The target was a TfoX N-terminal domain-containing protein from Actinomycetes.

Target sequence: MTARVAPDPAQAELLDRLRSALEDRHPREVRMFGGISFMIDGRMIAAARRHGELLLRIDPANSERLLGEPFAQPARMGPSRTMERSWIAVNPEGLTGQRLIEWLAQALSFHAAQASLREQHSPVEQ

Starting antibody Fv, with VH and VL each numbered sequentially: VH: EVQLVESGGGLVQPKGSLKLSCAASGFTFSYNSMNWVRQAPGKGLEWVARIRAEVKSYVTYYADSVKDRFTISRDDSQSMLYLQMNNLKTEDTAMYYCVRMGWEYWGQGTSVTVSS VL: DIQMTQSPASLSASVGETVTITCRASGNIKNVLAWFQQKQGKSPQLLVYNGNTLEDGVPSRFSGSGSGTQYSLKINSLQPEDFGSYYCQHNYQFPWTFGGGTKLEIK

All structures were computed rather than measured, as was every verdict on whether binding rose, fell or held steady.

## Step 1: VH Y31 and VL V32

Pairing VH Y31->M with VL V32->I left computed binding about the same. In CDR-H1, the tyrosine had rested against target E13, D16 and R17 and hydrogen-bonded to E13. Methionine kept the packing on D16 and R17 and a backbone hydrogen bond to target S20, but let go of E13. In CDR-L1, isoleucine leaned on target H26 just as valine had. Small gains and losses elsewhere may have balanced out, and neither substitution was kept.

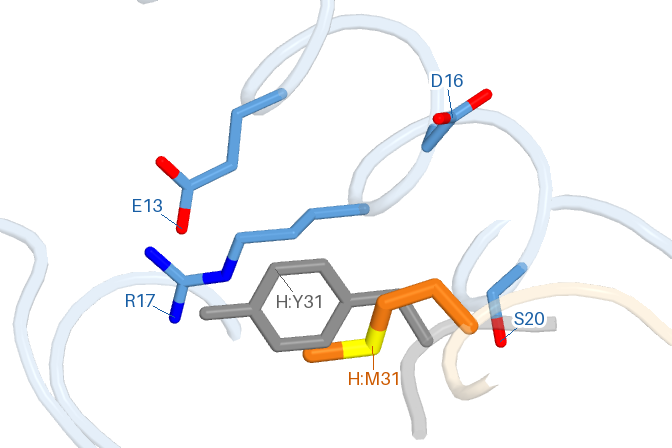
VH Y31->M beside target E13, D16, R17 and S20, with the old side chain in gray, the new one in orange and target residues in blue. Throughout, dashed lines are the polar contacts of just the one model drawn; the text goes by what most predictions agree on, which may be fewer bonds.

## Step 2: VH N32 and S33

With VH N32->K and VH S33->R, the design ranked far lower. N32 had made no consistent contact, while S33 had hydrogen-bonded to target E23. The variant could not be placed on the target with confidence, leaving no new contacts to read. Positive charges might seem well matched to nearby acids, but these long side chains may not have fitted in CDR-H1. Their separate effects were unknown, and both were dropped.

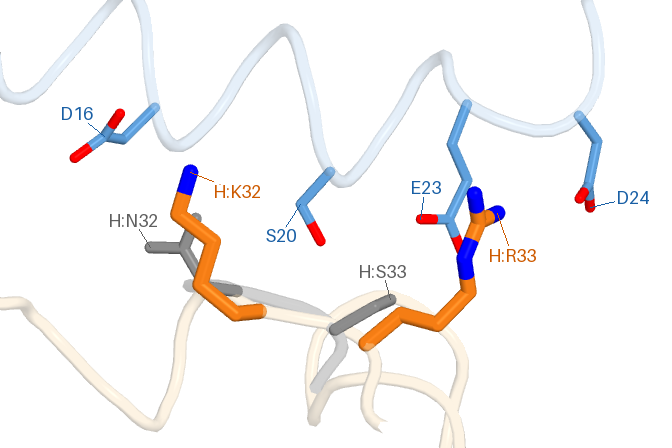
VH N32->K and S33->R near target D16, S20, E23 and D24.

## Step 3: VH Y31 and M101

Computed binding went down sharply after VH Y31->D and VH M101->H, and the model found no dependable pose. Aspartate replaced a broad ring with a short acid beside target E13 and D16, which plausibly cost packing and added repulsion. In CDR-H3, histidine replaced a flexible methionine that had lain against target R19, S20 and E23. Either could have been responsible, and the starting sequence remained the working design.

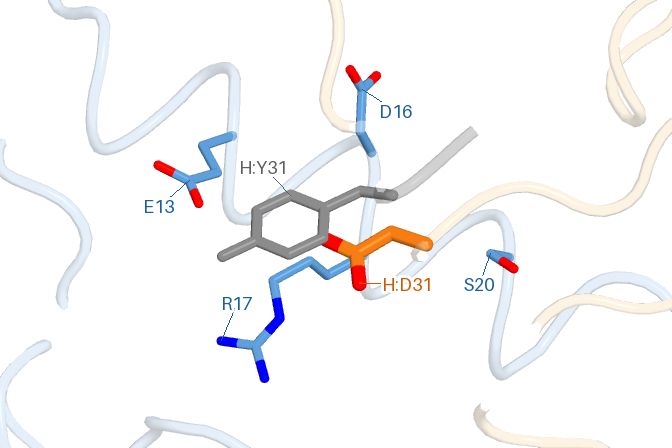
VH Y31->D with target E13, D16, R17 and S20.

## Step 4: VH A53

VH A53->L produced a design expected to be a much weaker binder. This CDR-H2 alanine had only grazed target S20, and with leucine the binding pose became uncertain. A faint contact need not mean spare room: the larger side chain probably crowded the target helix or its own loop. Alanine stayed.

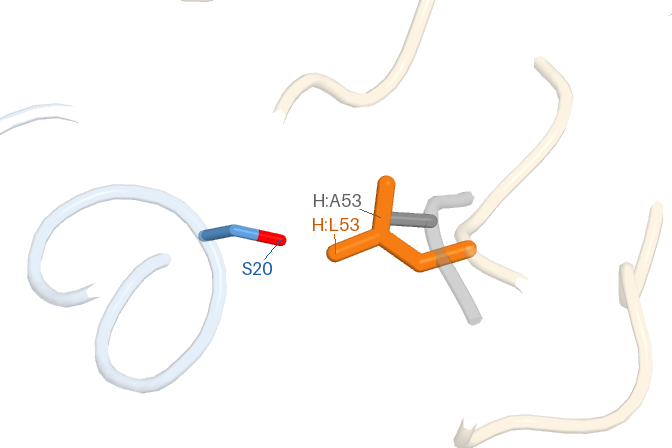
VH A53->L near target S20, with the variant laid onto the earlier design's pose.

## Step 5: VH N32 and R52

The combination of VH N32->H and VH R52->E ranked far lower. N32 had no steady partner, but R52 in CDR-H2 had packed on target E23 and formed salt bridges with E23 and D24. No reliable complex emerged for the variant. Turning that arginine into an acid facing the same acids was the likelier cause, although this step did not separate the substitutions. Both were discarded.

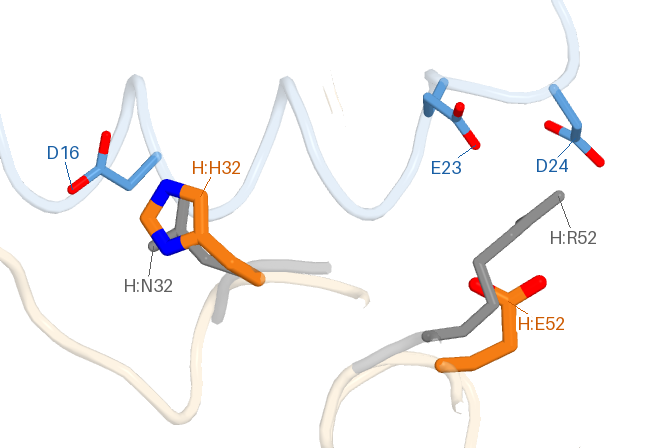
VH R52->E and N32->H with target D16, E23 and D24.

## Step 6: VL V32

Computed binding went down with VL V32->G. Valine had packed against H26, in a target loop, and the glycine variant had no trustworthy pose. Since isoleucine had preserved that contact in step 1, the position appeared to need some hydrophobic bulk. Glycine offered none and may also have loosened CDR-L1, so valine was retained.

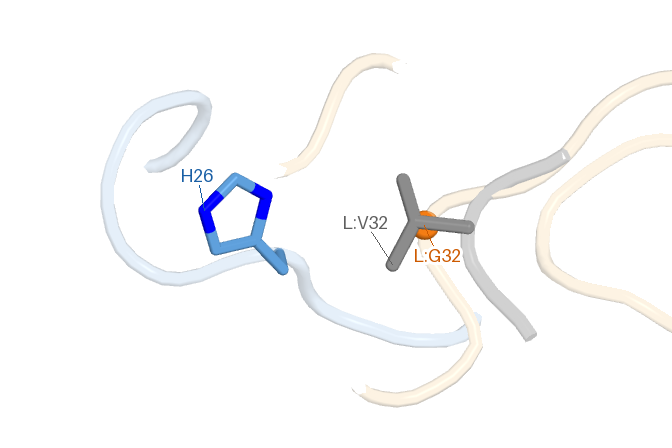
VL V32->G next to target H26.

## Step 7: VH M101 and VL N52

VH M101->Q together with VL N52->D ranked far higher. Where methionine had only packed on target R19, S20 and E23, glutamine kept the S20 contact and hydrogen-bonded to the backbone of target D16. In CDR-L2, asparagine had hardly reached target R28, whereas the similarly sized but charged aspartate formed a salt bridge with it.

Other contacts shifted too. VH N32 now packed on and hydrogen-bonded to target D16, and VH K56 gained a salt bridge with target D24, while VH Y31 lost its hydrogen bond to target E13 and its packing on D16. Better polar pairing was a plausible explanation, but neither substitution could be credited alone. Both entered the working design.

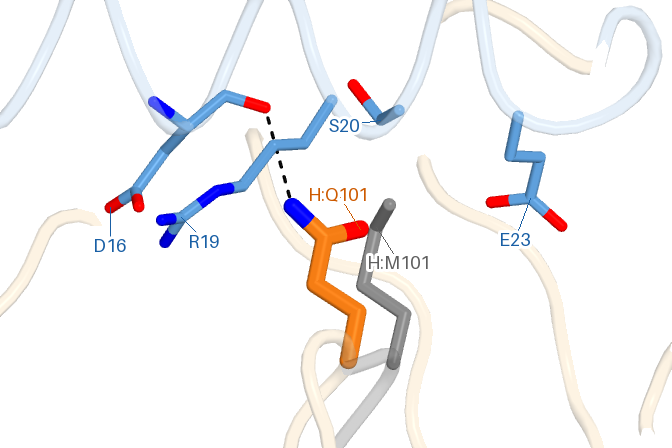
VH M101->Q among target D16, R19, S20 and E23.

## Step 8: VH K56

A weaker binder was expected from VH K56->M. Methionine preserved this CDR-H2 residue's packing on target A21 but could not make its salt bridge with target D24. The salt bridge between VH R100 and target D16 also disappeared, as did some contacts with target S20, although others formed there. Lysine's charge seemed to matter beyond its length, and it stayed.

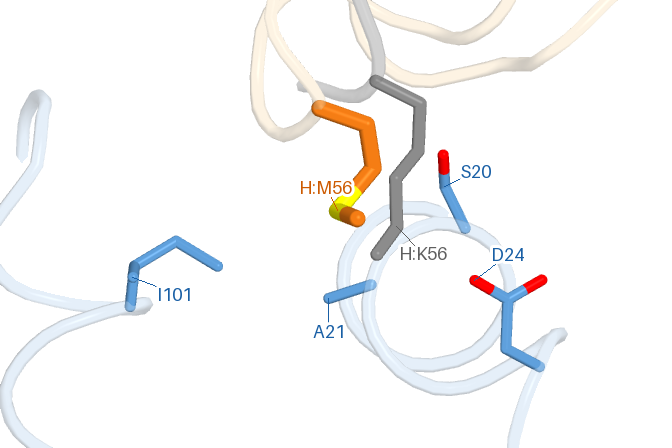
VH K56->M with target S20, A21, D24 and I101.

## Step 9: VH Y31

VH Y31->R sent computed binding steeply down. Tyrosine had been packing on target E13 and R17, and the arginine variant did not settle into a credible pose. Arginine might have paired with E13, but it also brought a positive charge toward R17. Taken with steps 1 and 3, this suggested that the mixed-charge surface preferred a large, neutral partner. The substitution was rejected.

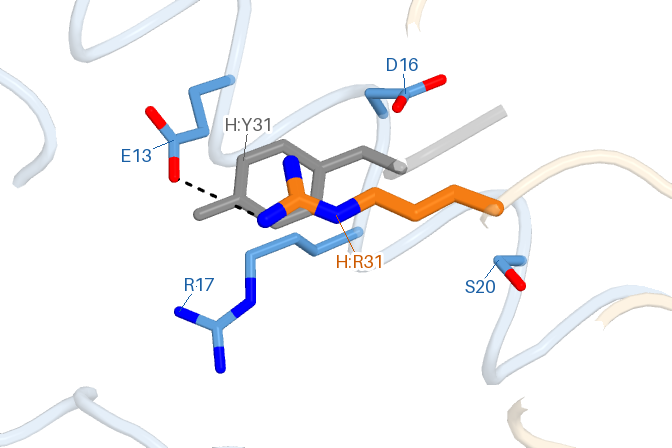
VH Y31->R facing target E13, D16, R17 and S20.

## Step 10: VH Y31

After VH Y31->F, the design ranked about level with the working design. Phenylalanine reproduced both the packing on target E13 and R17 and the backbone hydrogen bond to target S20. The tyrosine hydroxyl therefore looked dispensable. With nothing gained, tyrosine was carried forward.

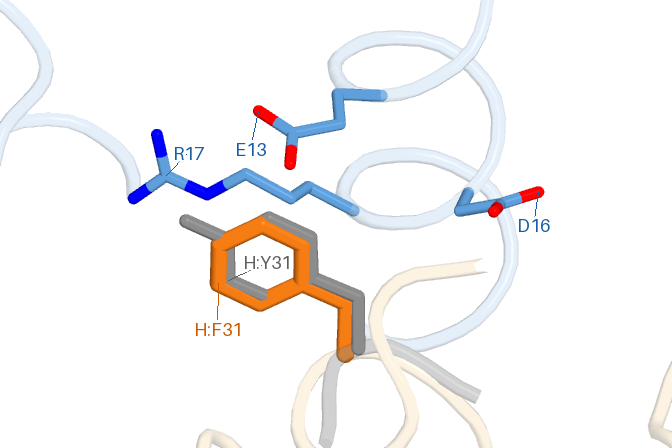
VH Y31->F against target E13, D16 and R17.

## Step 11: VH G102

Computed binding went up with VH G102->R. The CDR-H3 glycine had made no lasting contact, whereas arginine packed against target R19, and VH V55 gained packing on target A21. This put like charges close together, which is usually unfavorable. Arginines can nevertheless lie against each other through their long chains and flat ends, so the added packing may have outweighed the repulsion. R102 joined the working design.

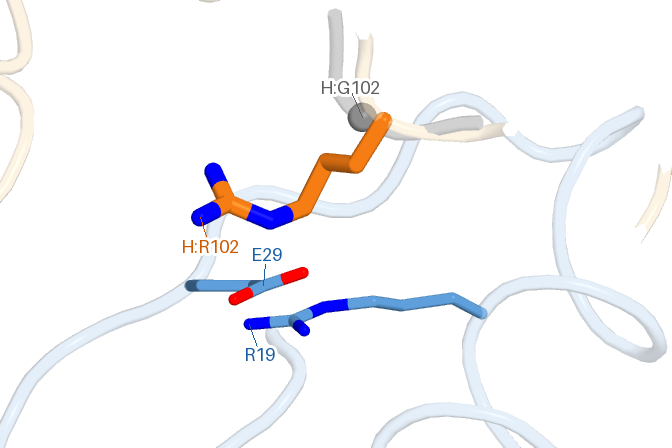
VH G102->R near target R19 and E29.

## Step 12: VH Y31 and S33

VH Y31->F with VH S33->G made little difference to computed binding. Phenylalanine again matched tyrosine's contacts. Serine by now only brushed target S20 and E23, and glycine kept just the faint touch on S20. VH Q101 moved its hydrogen bond from the backbone of target D16 to S20. The serine side chain seemed to contribute little here, and neither substitution was adopted.

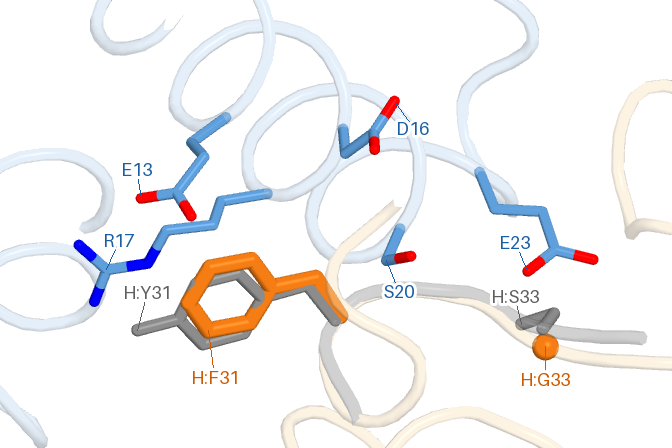
VH Y31->F and S33->G with target E13, D16, R17, S20 and E23.

## Step 13: VH N32

On its own, VH N32->H left the ranking essentially unchanged. Histidine packed on and hydrogen-bonded to target D16 as asparagine had. Around it, VH Y31 regained contacts with target E13 and D16, while VH R100 lost its salt bridge to D16. This tolerance pointed to VH R52->E as the main problem in step 5, though the background had since changed. Asparagine remained.

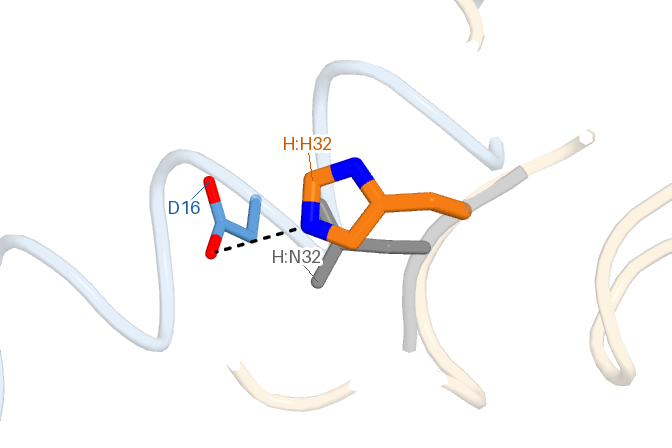
VH N32->H beside target D16.

## Step 14: VH F29 and VL T53

The design carrying VH F29->L and VL T53->S was expected to be a stronger binder. Neither residue at VH position 29 made steady contact with the target, and serine in CDR-L2 skimmed target R28 as lightly as threonine had. A hydrogen bond to target E13 passed from VH T28 to VH Y31. These contacts did not explain the gain, which may have come from subtle changes in loop shape. Both substitutions were kept.

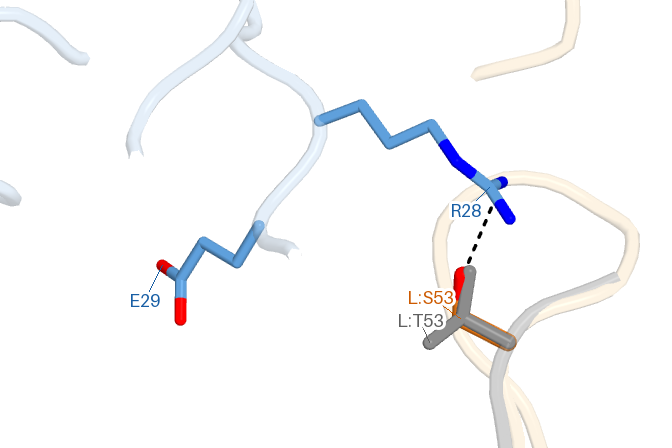
VL T53->S near target R28 and E29.

## Step 15: VL G51 and W96

Computed binding held steady with VL G51->A and VL W96->L. Neither position, in CDR-L2 and CDR-L3 respectively, engaged the target consistently before or after, which probably explained the lack of effect. The working design stayed as it was.

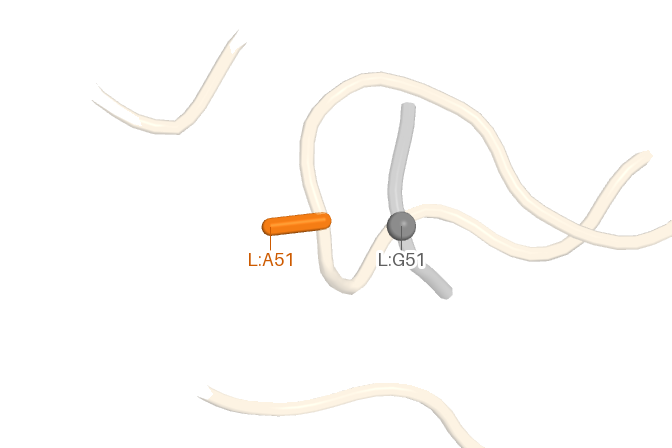
VL G51->A, with no target residue close enough to be drawn.

## What the predictions favored

The best design was the one from step 14, carrying VH F29->L, M101->Q and G102->R and VL N52->D and T53->S. It ranked far higher than the start, and its interface was predicted with confidence.

Its sequence was: VH: EVQLVESGGGLVQPKGSLKLSCAASGFTLSYNSMNWVRQAPGKGLEWVARIRAEVKSYVTYYADSVKDRFTISRDDSQSMLYLQMNNLKTEDTAMYYCVRQRWEYWGQGTSVTVSS VL: DIQMTQSPASLSASVGETVTITCRASGNIKNVLAWFQQKQGKSPQLLVYNGDSLEDGVPSRFSGSGSGTQYSLKINSLQPEDFGSYYCQHNYQFPWTFGGGTKLEIK

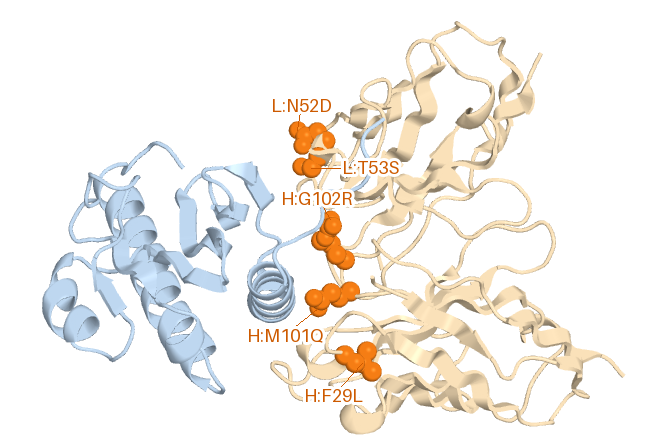
The whole final complex, with the target in pale blue, the binder in pale orange and side chains that differ from the start as orange spheres.

The predictions favored positive charge opposite the acids of the target helix. VH R50 and R52 paired with target E23, VH R52 and K56 with D24, and VH R100 with D16. Opposite the target's basic strand residues, they favored acids: VL D52 for R28 and VL D56 for R31. VH R50, VH R100 and VL D56 were never varied, so their roles rested on modelled contacts alone.

Between these charges, the favored design had a large neutral side chain at VH 31 against target E13 and R17, and hydrogen-bond donors at VH 32 and 101 for target D16. An arginine at VH 102 lay along target R19, while VL V32 and Y92 supplied hydrophobic packing on target H26.

The predictions argued against a charge at VH 31, an acid at VH 52, a neutral replacement for VH K56, extra bulk at VH 53, long basic residues at VH 32 and 33 together, and glycine at VL 32. Overall, they favored charges matched to each patch of the target, with small residues left where space appeared tight.